The starting design was an 84-residue minibinder that lay with its third and fourth helices against a Holliday junction resolvase from Actinomycetes.

Target sequence: MNTVDVFVPGRPAPQGSKRHVGNGVMVESSKHVKPWRQDVREAVLNAMDGQSGWARGVPLWARIEFLMPRPSTARRGDAWHVKRPDLDKLVRAVLDAVGSAGLWADDSQVASLSVSKMLVRNHDASGCHVIVGELR

Starting binder: MKEIKQLEALLKKGGGELFYFEFNDKVLEYLPKPIRLALKNFLKEAEKNGGRVPKRLFKKYKDVLKIYLKAYKEYLKDEKKKKR

At the centre of the interface, binder Ala38, Tyr61 and Val64 gathered around Pro9 on a target strand. Along the same strand, binder Pro34 rested on target Phe7, Leu37 covered target Asp5 and Val6, and Lys33 paired with target Asp5. On one flank, polar binder side chains faced the target helix carrying Asp39, Glu42 and Asn46. On the other, binder Ile67 met a target loop at Asp124 and Ala125.

All structures and binding outcomes here were computational estimates, and none was measured. Every replacement was made in the binder.

## Mutant 1: positions 4 and 46

Valine in place of both Ile4 and Ala46 gave a predicted gain in binding, and this mutant became the current lead. Neither position, in helices 1 and 3 respectively, touched the target consistently before or after. Binder Asn41 even lost its hydrogen bond to the backbone of target Ala43, so the contacts did not explain the gain.

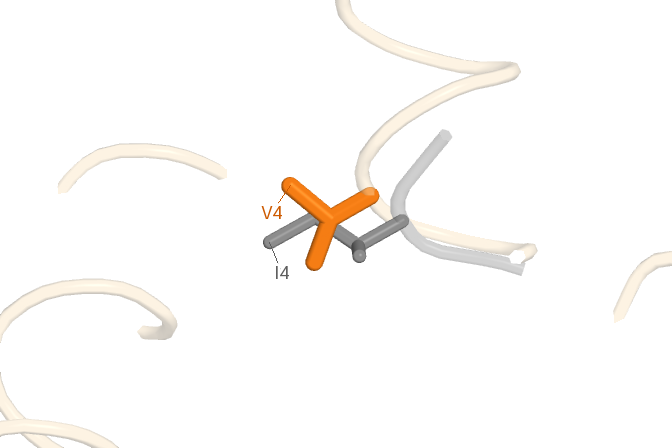
Valine in place of Ile4, with the old side chain gray and the new one orange; target residues, blue in other close-ups, are too distant to appear. Dashes in these pictures mark polar contacts in a single prediction; the text counts only contacts that most of the models share.

## Mutant 2: positions 64 and 67

Alanine in place of Val64, with valine in place of Ile67, was predicted to diminish binding sharply. The original helix 4 side chains had reached target Pro9 and the target loop, respectively, and the mutant could not be placed reliably. Shortening both probably removed too much nonpolar contact.

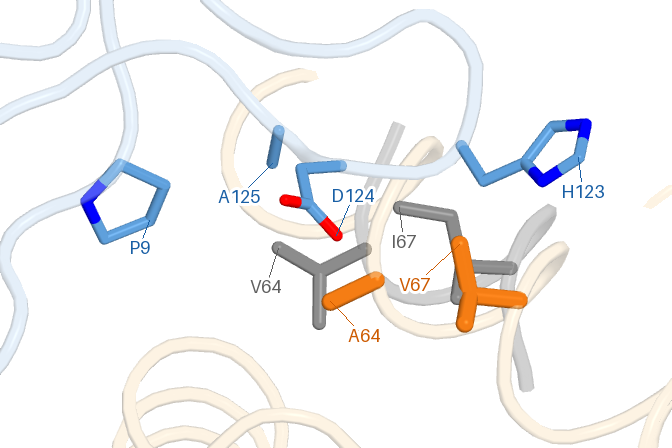
Alanine in place of Val64 and valine in place of Ile67, with target Pro9 and His123 to Ala125.

## Mutant 3: positions 41 and 64

With histidine in place of Asn41 and phenylalanine in place of Val64, predicted binding was greatly reduced. Binder Asn41 had leaned on target Ala43, and Val64 on target Pro9. No dependable complex emerged, perhaps because one or both rings were too bulky for these sites.

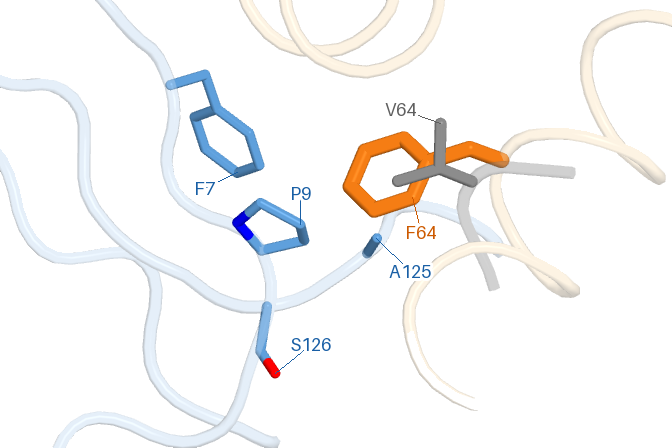
Phenylalanine in place of Val64, near target Phe7, Pro9, Ala125 and Ser126.

## Mutant 4: positions 37 and 67

Glycine in place of Leu37 and methionine in place of Ile67 brought a large predicted loss, leaving the binder's position uncertain. Glycine has no side chain to cover target Asp5 and Val6, and it tends to loosen helices. That seemed a likely cause, though a more flexible residue against the target loop could also have contributed.

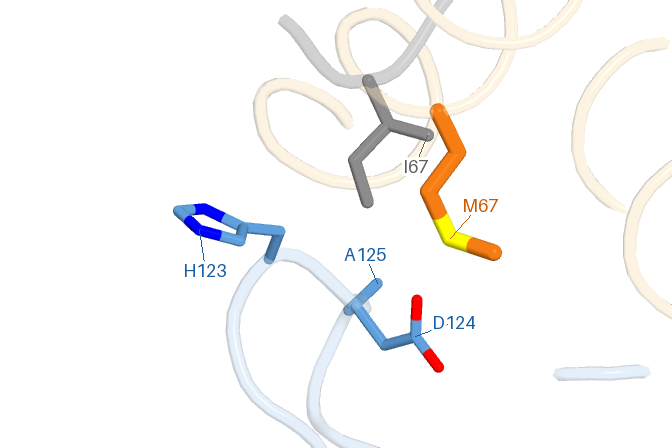
Methionine in place of Ile67, beside target His123, Asp124 and Ala125.

## Mutant 5: positions 34 and 35

Asparagine in place of Pro34, together with lysine in place of Ile35, was expected to reduce affinity severely. In helix 3, the proline had sat on target Phe7 while the isoleucine grazed the target loop. The mutant found no convincing orientation, suggesting that this patch tolerated the combined rise in polarity poorly.

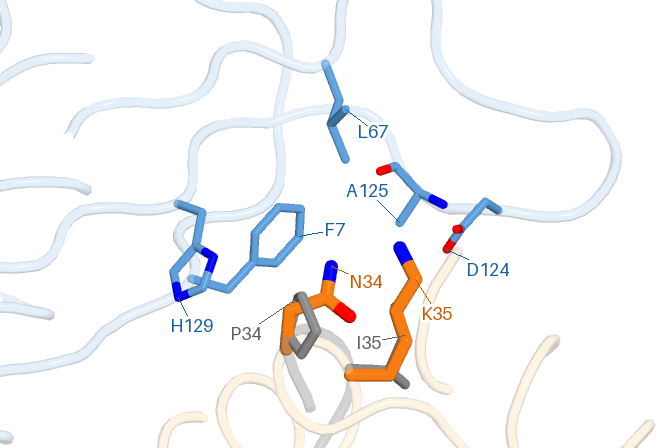
Asparagine in place of Pro34 and lysine in place of Ile35, overlaid on the earlier pose near target Phe7, Asp124 and Ala125.

## Mutant 6: positions 35 and 45

Arginine in place of Ile35 and valine in place of Glu45 produced a predicted loss. The arginine formed a salt bridge with target Asp124, and the valine removed a negative charge near target Glu42. However, the glutamate's hydrogen bond to target Asn46 disappeared, and binder Val64 came off target Pro9. Those costs apparently outweighed the better charge pairing.

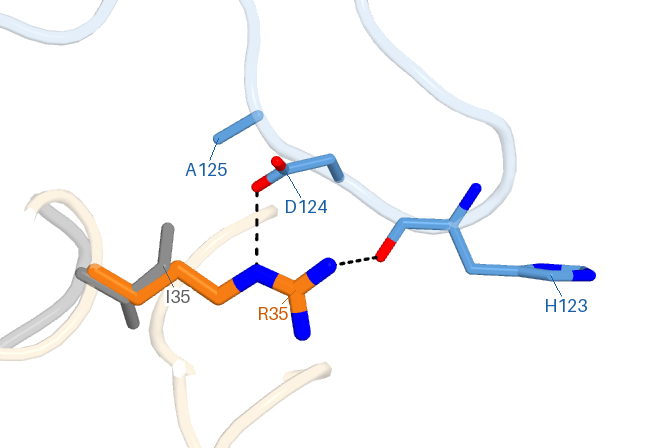
Arginine in place of Ile35, with target His123, Asp124 and Ala125.

## Mutant 7: positions 38 and 48

For proline in place of Ala38 and methionine in place of Lys48, the predicted loss was large, and no trustworthy arrangement was found. Proline may have distorted helix 3 just where the alanine met target Pro9. Methionine, meanwhile, could not reproduce the lysine's salt bridge to target Glu42 or its hydrogen bond to target Asn46.

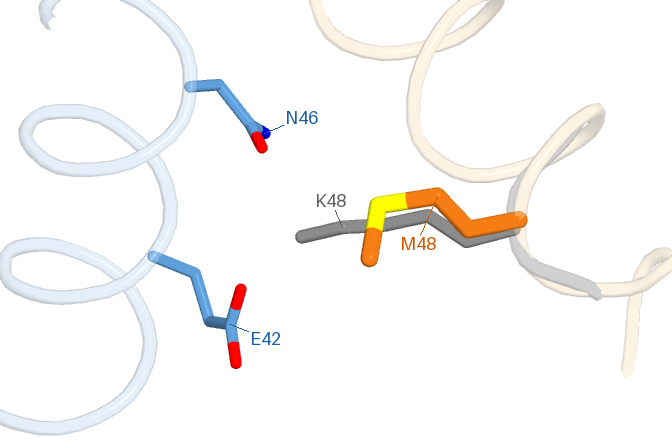
Methionine in place of Lys48, laid onto the earlier pose beside target Glu42 and Asn46.

## Mutant 8: positions 45 and 67

Aspartate in place of Glu45 and leucine in place of Ile67 left predicted binding essentially unchanged. The aspartate kept both the hydrogen bond to target Asn46 and the awkward proximity to target Glu42. The leucine held the target loop and added its His123, while binder Arg56 and Lys60 gained salt bridges to target Glu42. These conservative replacements seemed tolerated, but the extra contacts brought no clear advantage and the current lead stayed.

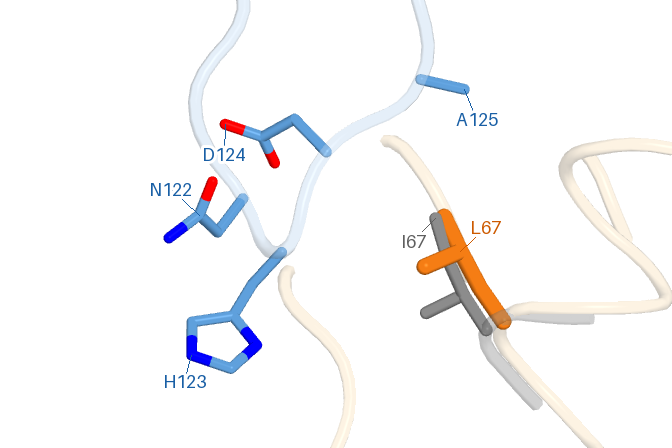
Leucine in place of Ile67, alongside target Asn122 to Ala125.

## Mutant 9: positions 38 and 56

Leucine in place of Ala38, paired with tyrosine in place of Arg56, was predicted to diminish binding greatly. With no reliable model of the complex, two explanations remained open. Leucine may have crowded target Pro9 where alanine had fitted, or the binder may have missed the salt bridge from its helix 4 arginine to target Asp39.

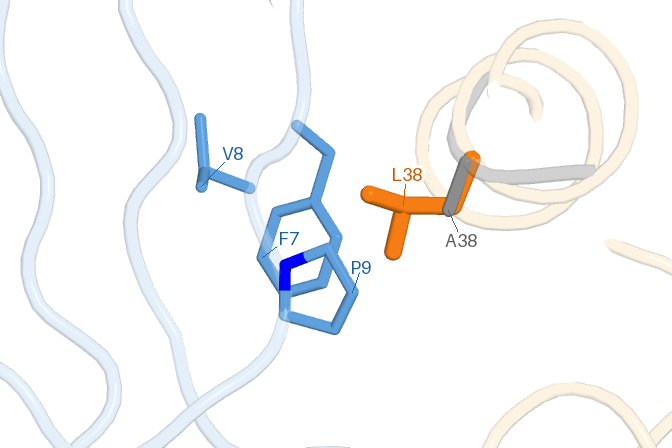
Leucine in place of Ala38, superimposed on the earlier pose by target Phe7, Val8 and Pro9.

## Mutant 10: positions 37 and 60

With alanine in place of Leu37 and arginine in place of Lys60, expected affinity fell steeply and the binding geometry became unclear. Arginine retained the charge that had paired with target Asp39, whereas alanine offered much less surface to target Asp5 and Val6. As in mutant 4, suspicion fell on the missing leucine, although neither mutant isolated it.

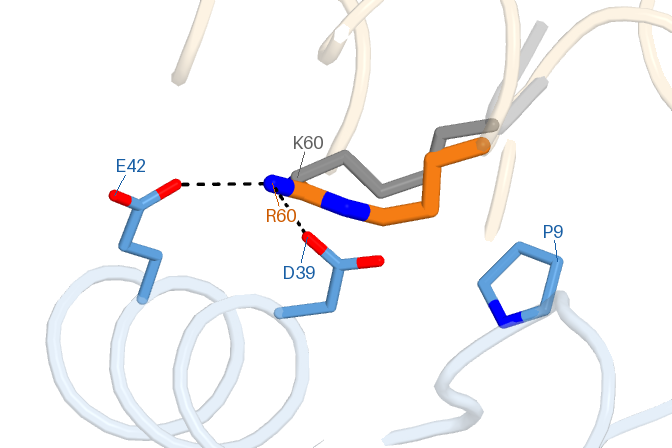
Arginine in place of Lys60, with target Pro9, Asp39 and Glu42.

## Mutant 11: positions 34 and 44

Alanine in place of Pro34 and tyrosine in place of Lys44 led to a large predicted loss, and the binder shifted on the target. The alanine still touched target Phe7. The tyrosine stayed against target Asn46 but lost the hydrogen bond to its backbone, and the salt bridge to target Asp49 became a hydrogen bond. The lysine may have helped hold helix 3 in position.

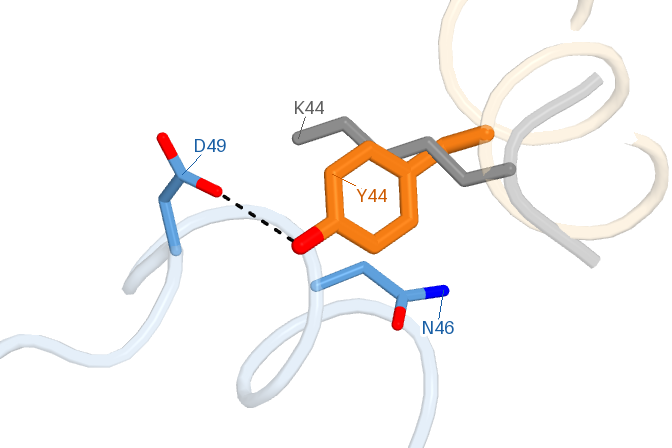
Tyrosine in place of Lys44, next to target Asn46 and Asp49.

## Mutant 12: positions 48 and 63

Leucine in place of Lys48 and proline in place of Asp63 were expected to reduce affinity drastically. The mutant had no well-defined placement, and leucine could not supply the lysine's polar links to target Glu42 and Asn46. Binder Asp63 had only brushed target Ala125, but proline there could have disturbed helix 4 right beside binder Val64.

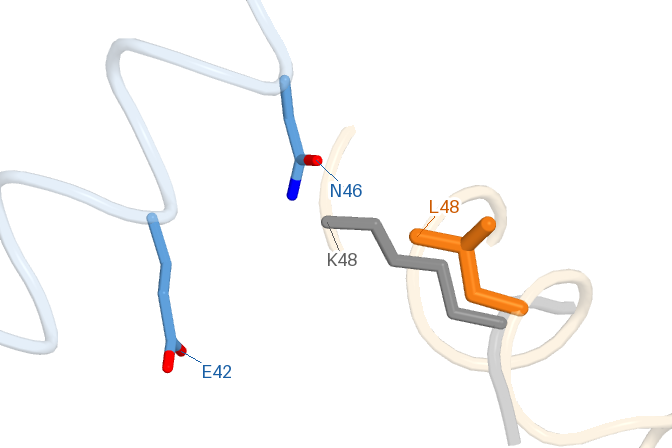
Leucine in place of Lys48, near target Glu42 and Asn46.

## Mutant 13: positions 35 and 48

When arginine in place of Ile35 was combined with histidine in place of Lys48, predicted binding was much reduced and the pose was uncertain. The same arginine had been accommodated beside the target loop in mutant 6. That pointed tentatively to histidine, which is shorter than lysine and mostly neutral, as a poor partner for target Glu42.

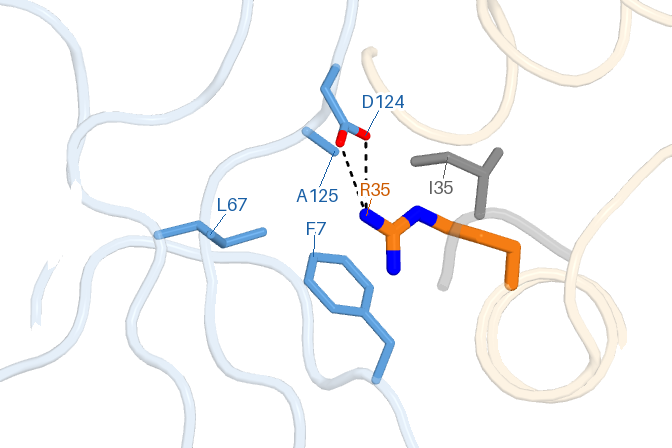
Arginine in place of Ile35, among target Phe7, Leu67, Asp124 and Ala125.

## Mutant 14: positions 33 and 41

Tyrosine in place of Lys33 and leucine in place of Asn41 were predicted to diminish binding. The tyrosine traded a salt bridge with target Asp5 for a hydrogen bond and lay against that residue and target His129. The leucine reached target Ala43 and Asn46, and binder Lys60 gained a salt bridge to target Glu42. But binder Ala38 left target Pro9 and Lys44 lost its packing against target Asn46, so the new contacts may have displaced more useful ones.

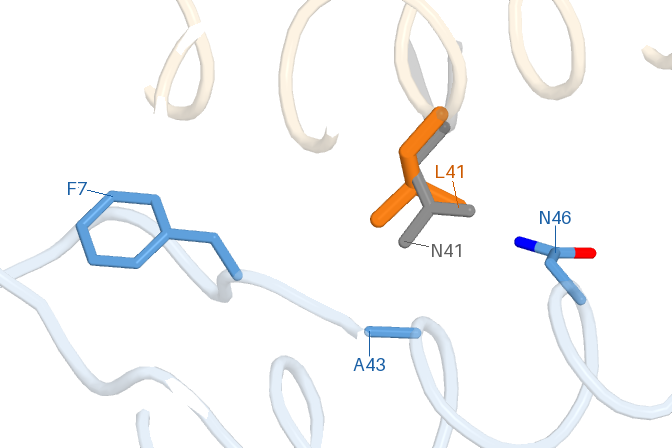
Leucine in place of Asn41, with target Phe7, Ala43 and Asn46.

## Mutant 15: positions 34 and 35

Threonine in place of Pro34 and leucine in place of Ile35 were predicted to boost binding, and both joined the two earlier valines in the current lead. Threonine rested on target Phe7 as proline had, and leucine still only skimmed target Asp124 and Ala125. These unchanged contacts offered no explanation, and neither replacement could be credited alone.

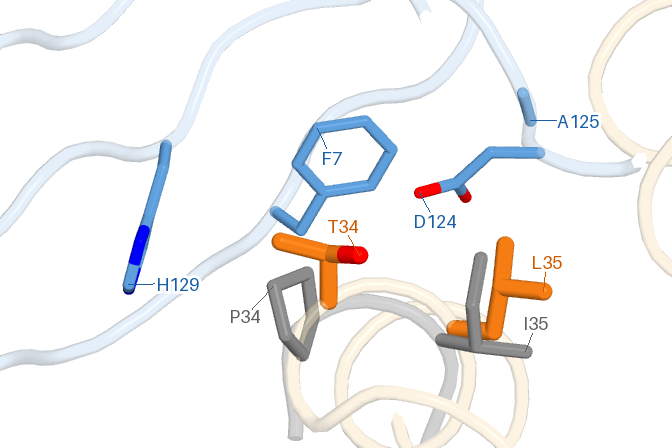
Threonine in place of Pro34 and leucine in place of Ile35, near target Phe7, Asp124, Ala125 and His129.

## Mutant 16: positions 56 and 64

Lysine in place of Arg56 and arginine in place of Val64 caused a heavy predicted loss, with no credible bound arrangement. In the current lead, Arg56 engaged target Gln38, Asp39 and Glu42, a network that lysine might not span. Putting a long, charged residue against target Pro9 was probably costly too, consistent with the other mutants that gave up Val64.

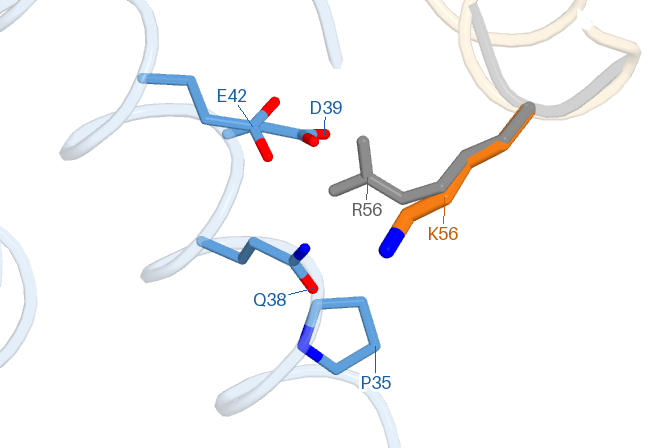
Lysine in place of Arg56, set on the earlier pose with target Pro35, Gln38, Asp39 and Glu42.

## Mutant 17: positions 35 and 70

Isoleucine in place of Leu35 and glutamate in place of Lys70 were expected to enhance affinity, and this mutant became the current lead. The restored isoleucine now sat against target Asp124 and Ala125. Binder Pro32, Leu37 and Ile67 added contacts with target Asp124, His129 and His123, respectively. The glutamate in helix 4, like the lysine, hardly reached target His123. A closer fit around the loop plausibly explained the gain, though the two replacements could not be separated.

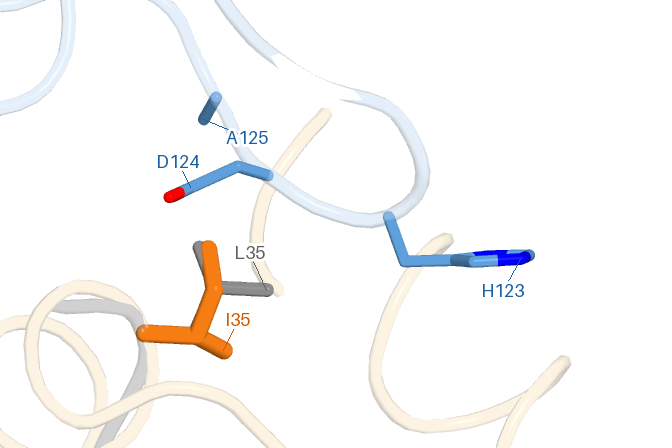
Isoleucine in place of Leu35, beside target His123, Asp124 and Ala125.

## Mutant 18: positions 33 and 41

With arginine in place of Lys33 and aspartate in place of Asn41, predicted binding was reduced. Arginine preserved the salt bridge to target Asp5, but aspartate gave up the packing against target Ala43 and Asn46 and the hydrogen bond to the latter. Binder Ala38 lost target Pro9, while Lys60 picked up that contact and lost its bridges to target Asp39 and Glu42. Another carboxylate may have been unwelcome near this acidic helix.

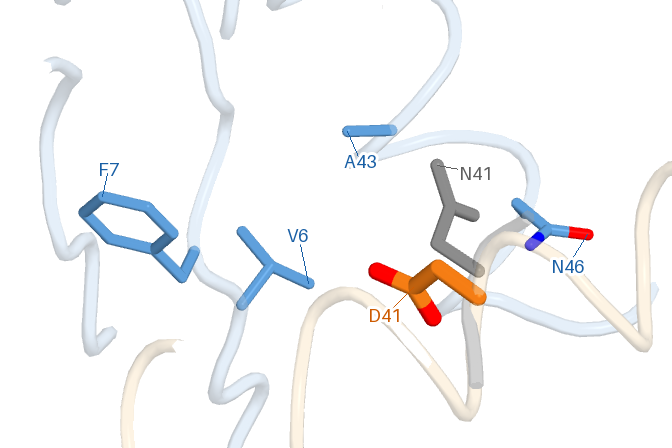
Aspartate in place of Asn41, with target Val6, Phe7, Ala43 and Asn46.

## The best design and what the target favored

Mutant 17 was the best overall, with a large predicted gain over the start and a confidently modelled interface. It carried valine in place of Ile4 and Ala46, threonine in place of Pro34, and glutamate in place of Lys70.

Final binder: MKEVKQLEALLKKGGGELFYFEFNDKVLEYLPKTIRLALKNFLKEVEKNGGRVPKRLFKKYKDVLKIYLEAYKEYLKDEKKKKR

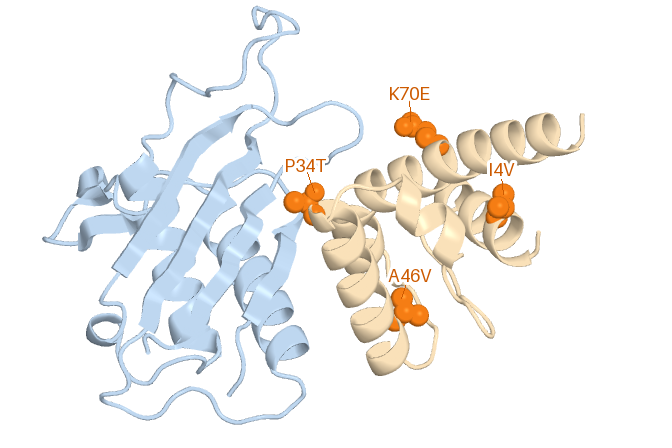
The final complex, with the target pale blue, the binder pale orange and side chains that differ from the start as orange spheres.

The predictions favored a closely fitted, mostly nonpolar centre: binder Leu37 along the target strand, and small Ala38 and compact Val64 with Tyr61 around target Pro9. Binder Thr34 both touched target Phe7 and hydrogen-bonded to target Asp124. The target loop suited branched aliphatic side chains at binder positions 35 and 67.

Around that centre, the predictions favored positive charge at binder position 33 for target Asp5, and at 56 and 60 for the target's acidic helix. Target Asn46 was served by hydrogen bonds from binder Asn41, Lys44, Glu45 and Lys48.

Because replacements came in pairs, lessons about single positions remained inferences. The predictions nevertheless argued against shrinking binder Leu37, enlarging Ala38, resizing or charging Val64, removing the charge of Lys44 or Lys48, or putting proline in the middle of either contact helix. Extra contacts at the rim did not pay when packing on target Pro9 was lost.